Student: One feature of this target stands out to me: a phenylalanine on a strand, greasy and exposed, with lysines and arginines around it. The target is a DUF2218 domain-containing protein from Rothia, and the binder is a nanobody. Here are the two sequences we begin with.
Target: MSDSAYPALETLTARSRALVATDRPARYAKQLASHFGHKILAEEIADGHRLTFNRDGNFGGYADILVQPLDGADRLILHVYAEDAEKRERLEQVVGGHLERFGEKDGLVVTFTPGD
Starting nanobody: QVQLVESGGGVVQTGDSLMLSCTVSGHLFEFFPFGWFRQTPRKQREFVAAIGDSPSNTIYGNSVKGRFTVSRDNAKNMVYLRMNSLKPEDTAVYFCAVFPNLTTRYDDEKGADYWGQGTQVTVSS

Modelled complex:
Amino acid sequence: MSDSAYPALETLTARSRALVATDRPARYAKQLASHFGHKILAEEIADGHRLTFNRDGNFGGYADILVQPLDGADRLILHVYAEDAEKRERLEQVVGGHLERFGEKDGLVVTFTPGD
Amino acid sequence: QVQLVESGGGVVQTGDSLMLSCTVSGHLFEFFPFGWFRQTPRKQREFVAAIGDSPSNTIYGNSVKGRFTVSRDNAKNMVYLRMNSLKPEDTAVYFCAVFPNLTTRYDDEKGADYWGQGTQVTVSS
Repeated sequence: MSDSAYPALETLTARSRALVATDRPARYAKQLASHFGHKILAEEIADGHRLTFNRDGNFGGYADILVQPLDGADRLILHVYAEDAEKRERLEQVVGGHLERFGEKDGLVVTFTPGD
Repeated sequence: QVQLVESGGGVVQTGDSLMLSCTVSGHLFEFFPFGWFRQTPRKQREFVAAIGDSPSNTIYGNSVKGRFTVSRDNAKNMVYLRMNSLKPEDTAVYFCAVFPNLTTRYDDEKGADYWGQGTQVTVSS
């Protein structure tokens, strides 16, 4: 979160979360953040990266790529934040779809659950 | 909801060129793959060309390689199909489609999320 040009996270009420089953959470998190970082703003945050999806003032939302311990193992967790349900769903398709492509050999499946 | 609208179809002569356009509504256009398919009354829908989220990530059906070029303009939310050296067998209704993600099967119509209504191309001998 670099400045006031983008909506504050707390104002974005259309949200979802995915807990991605993988034994390589750090590897996929790095791959996903690096891929999008060539196209959009990717900023380090606690436990991962925040992606800001914006094109010429057309704000599409945020996606957080996190690696956090859960039940004794690191887990890959994705959060999506958007202004409305349509934008949230589109962003889920983009982020989830890219990760599924990267993890195709491992059979990765990304399923978002709406809400906090 | 995503809407796709094809345009640019018409009647042309064998050997002519034609460019089809697909206008796409919705956000995050630049992150989705798109494809072109075509259909005649007696055949199943045939894959023509597809383009990923990168301008260089393109694939073509065997019958159109070297003659057709798919491209995109992310600023205008447009996908294009440039058709050169047209033949009577290229006569069909052409559809554009959007896929939900960057899967490896852009050549499979069953993977598409949304379709346009189609535009007719007729190539006279």

Tutor: That residue is Phe53 of the target. Near it lie Phe36, Leu91 and Val94, also nonpolar, while Lys39, Arg55, Arg90 and Arg101 supply positive charge. So the site is a greasy patch with a basic rim. The nanobody's first loop, CDR1, covers much of it: Leu28 and Phe31 both pack against Phe53, Phe32 reaches Arg90, Gln93 and Val94, and Glu30 forms a salt bridge with Arg55. CDR2 and CDR3 work around the edges. I number each chain sequentially, not by an antibody scheme.

Student: How do we know what each change does?

Tutor: Nobody has measured it at the bench. The structures are predicted, and each effect is judged by how a structure prediction model scores the interface. Whether any of these designs really binds is unknown.

Student: The first round changes CDR2: aspartate 53 to glutamate. What does the aspartate do?

Tutor: It makes a salt bridge with the target's Lys39 and a hydrogen bond to His98. With glutamate there, predicted binding is stronger, so this design becomes the baseline. Glu53 keeps both contacts, and elsewhere Asp113 in CDR3 gains a salt bridge with Arg90. Perhaps the longer acid simply suits the spot a little better, since the charge is unchanged.

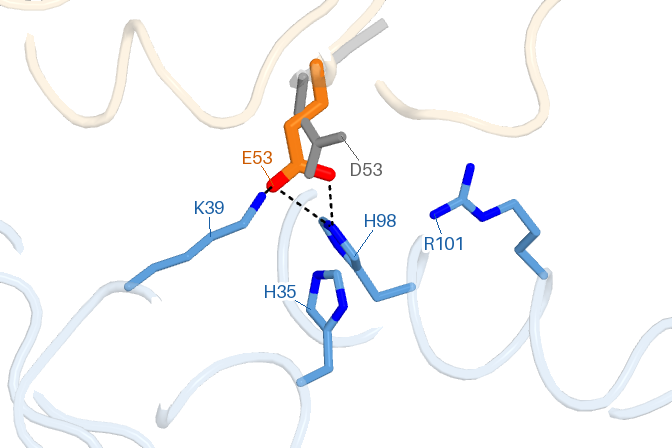
Binder aspartate 53 to glutamate, near target His35, Lys39, His98 and Arg101 (old side chain gray, new one orange, target residues blue). The close-ups each come from a single predicted structure, whose polar contacts are dashed; only those that persist from model to model count as bonds in the text.

Student: The next round makes three substitutions together: phenylalanine 32 to leucine, glutamate 53 to histidine, and aspartate 113 to glycine.

Tutor: In the baseline, Phe32 packs on the target's Arg90, Gln93 and Val94, Glu53 holds Lys39 and His98, and Asp113 pairs with Arg90. The trio is expected to hurt badly, and the baseline stays. The model finds no placement it trusts, so there are no new contacts to read. Two acids facing a basic surface are gone, which may matter, but the round can't say which substitution does the damage.

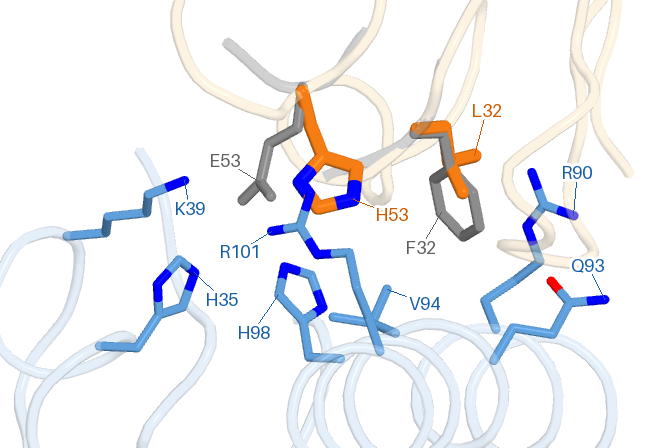
Binder glutamate 53 to histidine and phenylalanine 32 to leucine, laid onto the earlier pose near target Lys39, Arg90, Gln93, Val94 and His98.

Student: Now threonine 103 to valine, in CDR3.

Tutor: Thr103 only grazes the target's Gly97, Glu100 and Arg101. Predicted binding is essentially unchanged, and the baseline stays. Val103 has no steady contact with the target at all. A residue that contributes so little probably has little to lose.

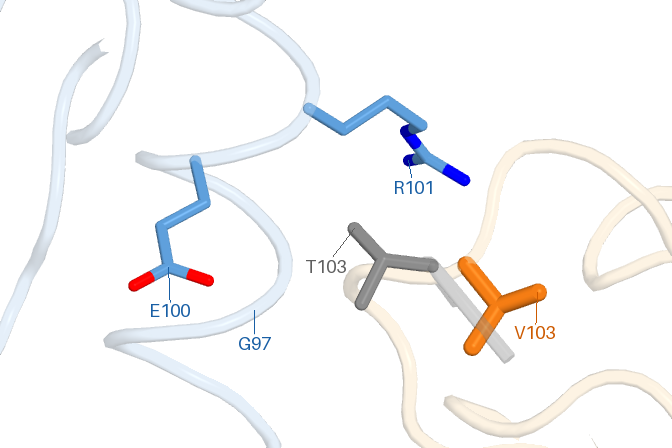
Binder threonine 103 to valine, near target Gly97, Glu100 and Arg101.

Student: Next is leucine 28 to serine, in CDR1.

Tutor: Leu28 packs on the target's Phe53, Arg90, Leu91 and Val94, right in the greasy patch. Predicted binding is far weaker with serine, so the substitution is dropped. The modelled complex is too uncertain to show what Ser28 touches. The likely reason is that a small, polar side chain can't replace leucine's nonpolar contact.

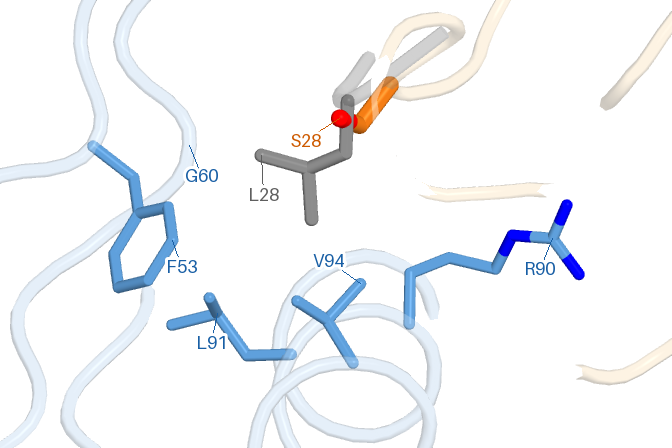
Binder leucine 28 to serine, laid onto the earlier pose near target Phe53, Gly60, Arg90, Leu91 and Val94.

Student: Another triple: leucine 28 to glutamine, phenylalanine 31 to leucine, and leucine 102 to phenylalanine.

Tutor: Leu28 sits as before. Phe31 packs on the target's Phe36, Lys39, Phe53 and Val94, and Leu102 in CDR3 packs on His98 and Arg101. Together the three are expected to hurt, and the baseline stands. No reliable pose comes back. Polar glutamine in the greasy patch is one plausible culprit, though the three effects can't be separated.

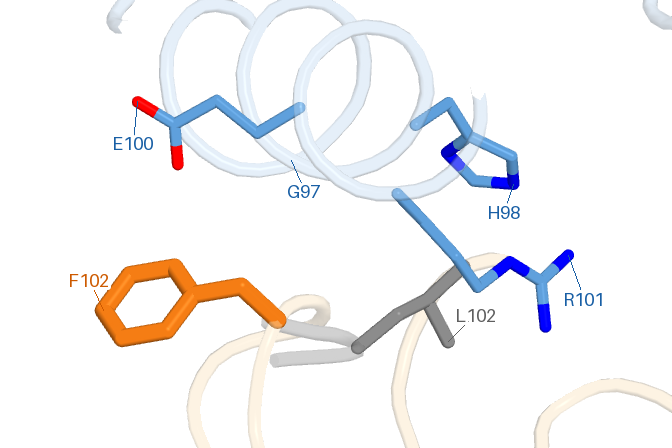
Binder leucine 102 to phenylalanine, laid onto the earlier pose near target Gly97, His98, Glu100 and Arg101.

Student: What about glutamate 53 to tyrosine?

Tutor: Glu53 is the residue with the salt bridge to the target's Lys39 and the hydrogen bond to His98. Swapping it for tyrosine leaves predicted binding far weaker, and the baseline is kept. The model can't place the new interface with confidence. Tyrosine is neutral, so the loss of negative charge opposite Lys39 is the probable reason.

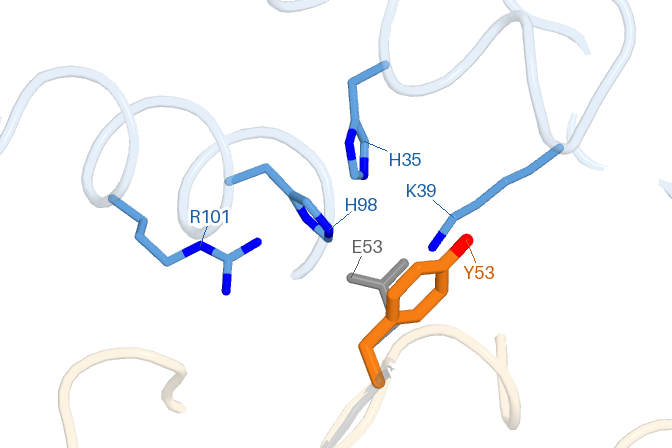
Binder glutamate 53 to tyrosine, laid onto the earlier pose near target His35, Lys39, His98 and Arg101.

Student: Back to position 28, this time leucine to methionine.

Tutor: The leucine still packs on the target's Phe53, Arg90, Leu91 and Val94. Predicted binding barely moves, so the baseline remains. Met28 keeps Phe53, Leu91 and Val94, and trades Arg90 for Gly60. Elsewhere, His27 gains a hydrogen bond from its backbone to Arg90, Leu102 reaches Gly97, and Asp113 loses its salt bridge with Arg90. One nonpolar side chain seems able to stand in for another of similar size.

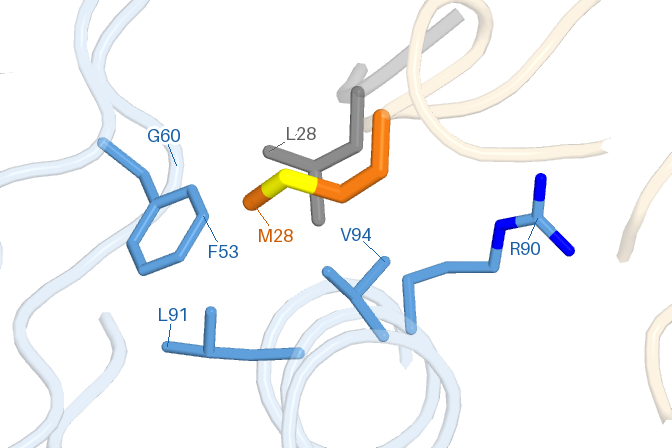
Binder leucine 28 to methionine, near target Phe53, Gly60, Arg90, Leu91 and Val94.

Student: And leucine 102 to threonine?

Tutor: Leu102 packs on the target's His98 and Arg101. The outcome is again about level, and the substitution isn't carried forward. Thr102 packs on Gly97 instead. Around it, His27 gains a backbone hydrogen bond to Arg90, Phe31 reaches His98 and Glu53 bonds to His35, while Phe32 loses Gln93 and Asp113 loses Arg90. These gains and losses may roughly cancel.

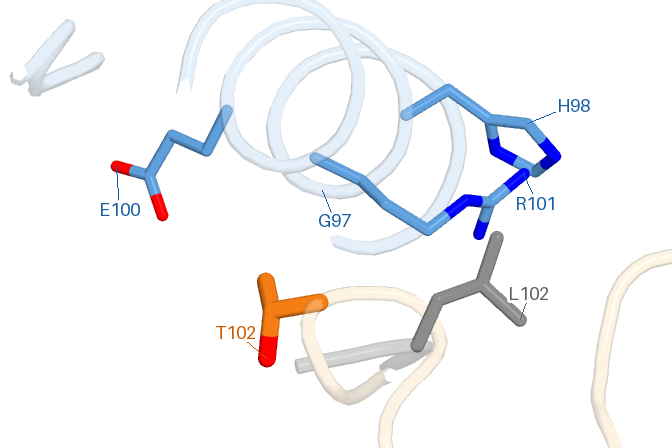
Binder leucine 102 to threonine, near target Gly97, His98, Glu100 and Arg101.

Student: This round turns glutamate 30 into tyrosine.

Tutor: Glu30, in CDR1, packs on the target's Arg55 and forms a salt bridge with it. Predicted binding is far weaker with tyrosine, and the baseline holds. The new contacts can't be read with any confidence. Tyrosine has no charge to offer Arg55, which probably explains the drop.

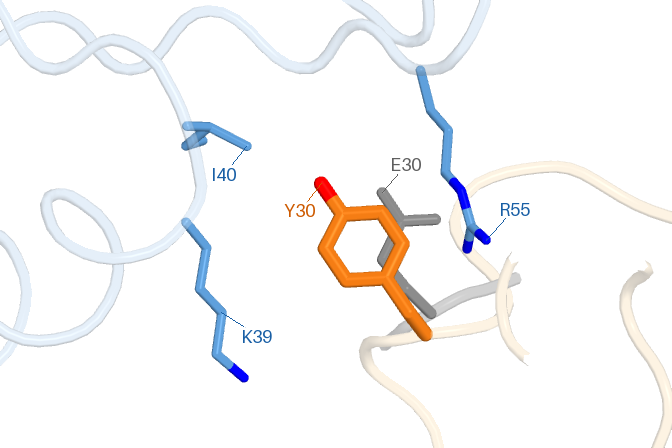
Binder glutamate 30 to tyrosine, near target Lys39, Ile40 and Arg55.

Student: Its neighbor is next: phenylalanine 29 to aspartate.

Tutor: Phe29 makes only a faint contact with the target's Arg55. Even so, this substitution is expected to hurt severely, and it is set aside. The model commits to no clear pose. So slight a contact doesn't explain so large a loss; perhaps a charged residue is poorly tolerated where a greasy one sat, but that is a guess.

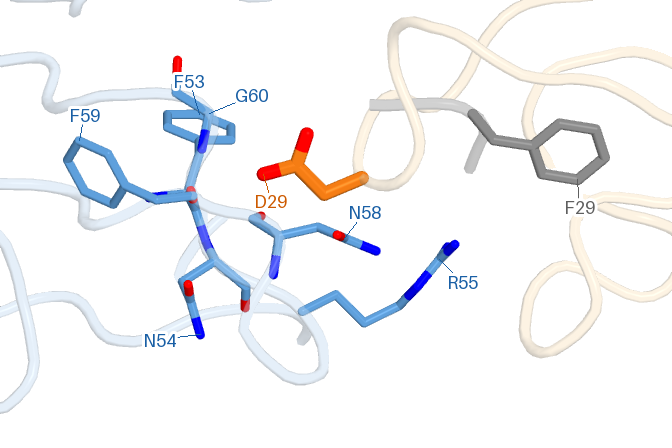
Binder phenylalanine 29 to aspartate, laid onto the earlier pose near target Phe53, Asn54, Arg55, Asn58, Phe59 and Gly60.

Student: In CDR3, proline 100 becomes valine.

Tutor: Pro100 merely brushes the target's Gln93. With valine, predicted binding is stronger, and this design is the new baseline. Val100 packs on Gln93 properly. Glu53 also adds a hydrogen bond to His35 and packs on Lys39 and His98, though Leu102 loses Arg101 and Asp113 loses its salt bridge with Arg90. The firmer contacts at Gln93 and around Glu53 may outweigh those losses.

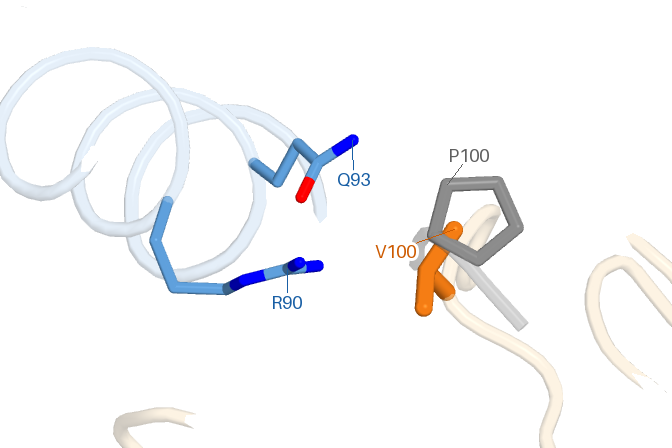
Binder proline 100 to valine, near target Arg90 and Gln93.

Student: Three at once again: leucine 28 to phenylalanine, phenylalanine 29 to tryptophan, and aspartate 113 to serine.

Tutor: Leu28 has its usual four partners, Phe29 barely meets the target's Arg55, and Asp113 now has no steady contact. Predicted binding is stronger, so all three go into the baseline. Phe28 keeps Leu28's partners and adds Gly60 and Lys87, Trp29 packs on Arg90, and Ser113 touches nothing steadily. His27 loses its hydrogen bond to Asn58. The larger aromatic surface is a reasonable explanation, but the credit can't be divided among the three.

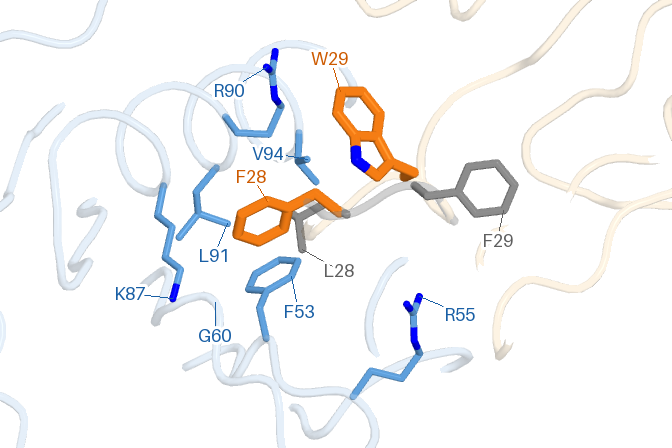
Binder leucine 28 to phenylalanine and phenylalanine 29 to tryptophan, near target Phe53, Arg55, Lys87, Arg90, Leu91 and Val94.

Student: Now proline 55 to glycine, threonine 103 to valine, and alanine 112 to tyrosine.

Tutor: Thr103 packs on the target's Glu100; Pro55 in CDR2 and Ala112 in CDR3 have no steady contact. Predicted binding is weaker, and the baseline stays. Val103 actually keeps Glu100 and adds Glu104, while Gly55 and Tyr112 still touch nothing steadily. His27 stops packing on Lys87, and Glu53 on Lys39. Those two losses may contribute, but the contacts don't show which substitution is responsible.

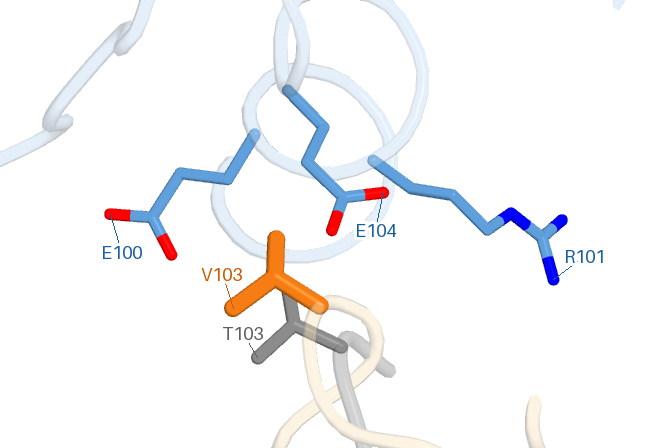
Binder threonine 103 to valine, near target Glu100, Arg101 and Glu104.

Student: Phenylalanine 31 to tryptophan is next.

Tutor: Phe31 packs on the target's Phe36, Lys39, Phe53 and Val94. Predicted binding is about the same, so the baseline is unchanged. Trp31 keeps all four partners and adds Ile40 and His98, while Glu53 no longer packs on Lys39. The bigger ring evidently fits, yet its extra contacts bring no predicted gain, perhaps because of that loss.

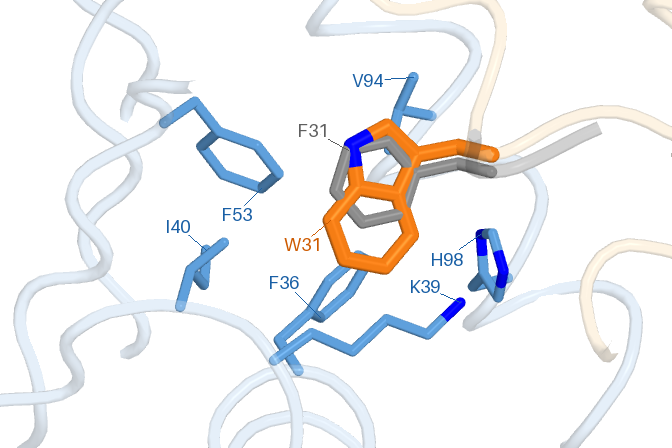
Binder phenylalanine 31 to tryptophan, near target Phe36, Lys39, Ile40, Phe53, Val94 and His98.

Student: This round combines glutamate 30 to glutamine, glutamate 53 to isoleucine, and threonine 103 to glutamate.

Tutor: Glu30 pairs with the target's Arg55. Glu53 now has salt bridges with both Lys39 and Arg101, plus hydrogen bonds to His35 and His98. Thr103 packs on Glu100. The combination is expected to hurt badly and is rejected, with no dependable pose to inspect. Two acids that face basic residues disappear, and a new one arrives beside an acidic Glu100, so a charge mismatch is likely, though the shares are unknown.

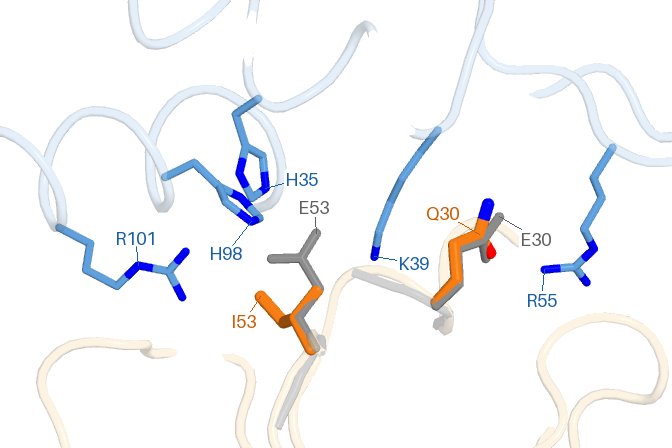
Binder glutamate 53 to isoleucine and glutamate 30 to glutamine, laid onto the earlier pose near target His35, Lys39, Arg55, His98 and Arg101.

Student: Phenylalanine 32 to valine, on its own.

Tutor: Phe32 packs on the target's Arg90, Gln93 and Val94. Predicted binding is weaker with valine, and the baseline stays. Val32 has no steady contact with the target. It is probably too small to cover what the phenylalanine covered.

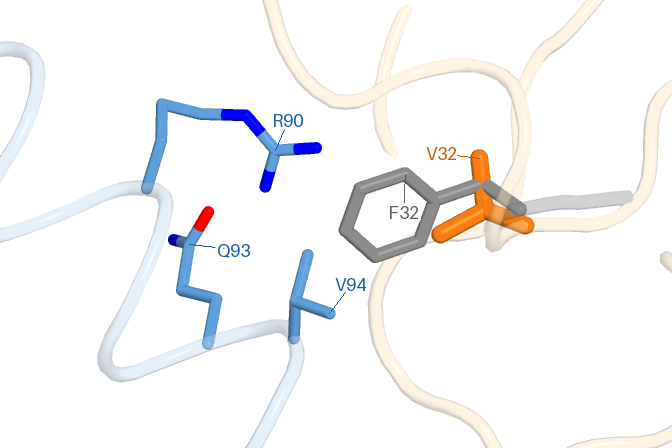
Binder phenylalanine 32 to valine, near target Arg90, Gln93 and Val94.

Student: And histidine 27 to tryptophan, at the start of CDR1?

Tutor: His27 packs on the target's Lys87. There is no real change in predicted binding, so the baseline is kept. Trp27 holds Lys87, adds Asn58 and gains a backbone hydrogen bond to Arg90. Meanwhile Phe28 gives up Lys87 and Val94, and Phe32 gives up Arg90. The bulkier ring seems to win contacts at its neighbors' expense.

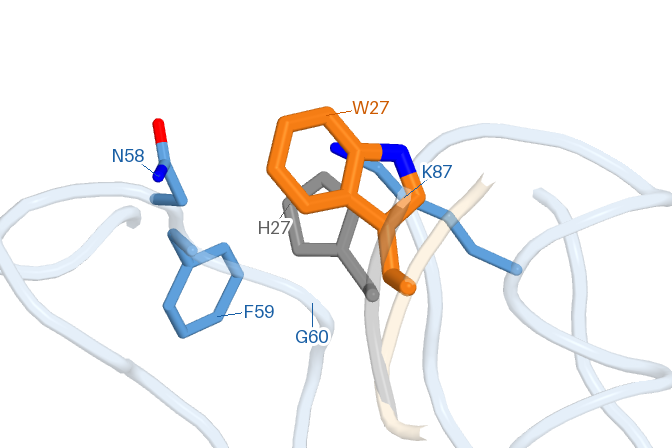
Binder histidine 27 to tryptophan, near target Asn58, Phe59, Gly60 and Lys87.

Student: Here the trio is phenylalanine 28 to proline, phenylalanine 32 to tyrosine, and leucine 102 to phenylalanine.

Tutor: Phe28 packs on the target's Phe53, Gly60, Lys87, Arg90, Leu91 and Val94; Phe32 covers Arg90, Gln93 and Val94; Leu102 packs on Gly97 and His98. Predicted binding is far weaker, and the baseline survives. The model offers no trustworthy pose. Proline lacks phenylalanine's aromatic ring, which may cost contact in the greasy patch, but the other two changes could share the blame.

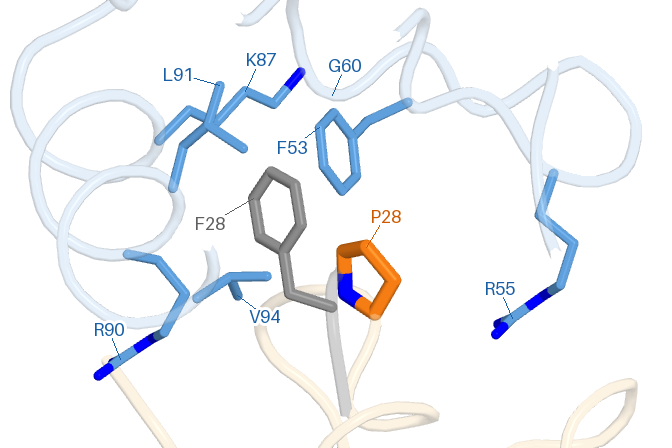
Binder phenylalanine 28 to proline, laid onto the earlier pose near target Phe53, Gly60, Lys87, Arg90, Leu91 and Val94.

Student: So which design stands at the end?

Tutor: The one carrying glutamate 53, valine 100, phenylalanine 28, tryptophan 29 and serine 113. Its predicted binding is far stronger than the starting design's, though the model is only moderately confident in the interface.
Final nanobody: QVQLVESGGGVVQTGDSLMLSCTVSGHFWEFFPFGWFRQTPRKQREFVAAIGESPSNTIYGNSVKGRFTVSRDNAKNMVYLRMNSLKPEDTAVYFCAVFVNLTTRYDDEKGASYWGQGTQVTVSS

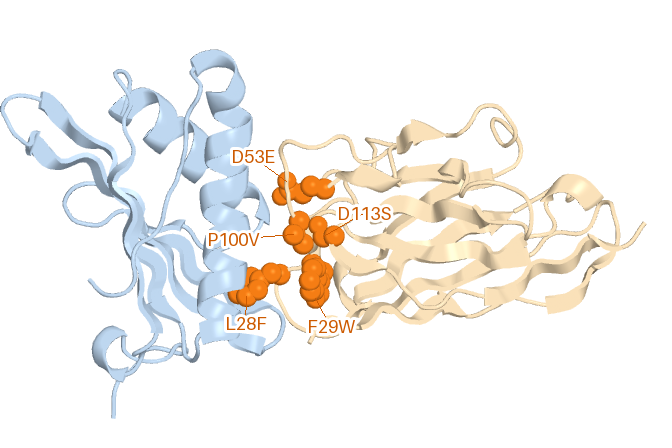
The whole final complex, target pale blue and binder pale orange, with the side chains that differ from the start as orange spheres.

Student: What does this target want from a binder, then?

Tutor: The predictions favor a greasy center with acids at the rim. Binder position 28 meets the target's Phe53, Leu91 and Val94 and needs a sizable nonpolar side chain: leucine and methionine come out level, and phenylalanine belongs to a trio that helps. Serine there is strongly disfavored, and glutamine and proline appear only in combinations that fare badly. Position 31 also covers Phe53, and phenylalanine or tryptophan serves equally well. Position 32 favors phenylalanine over valine; leucine and tyrosine are tested only alongside other changes.

Student: And the charges?

Tutor: Keep an acid at position 53, facing Lys39, with glutamate preferred to aspartate; tyrosine fails badly there, as do the combinations containing histidine or isoleucine. Keep glutamate at position 30 for Arg55, since tyrosine is heavily penalized and glutamine appears only in a failing trio. At 29, avoid aspartate; tryptophan looks promising, but its own share of the gain is unproven. In CDR3, valine at 100 is favored for its contact with Gln93. Positions 27, 102 and 103 look more forgiving: tryptophan, threonine and valine, respectively, change little when tried alone. The salt bridge from Asp113 to Arg90 seems dispensable too, because predicted binding holds up, or even improves, in designs that lose it.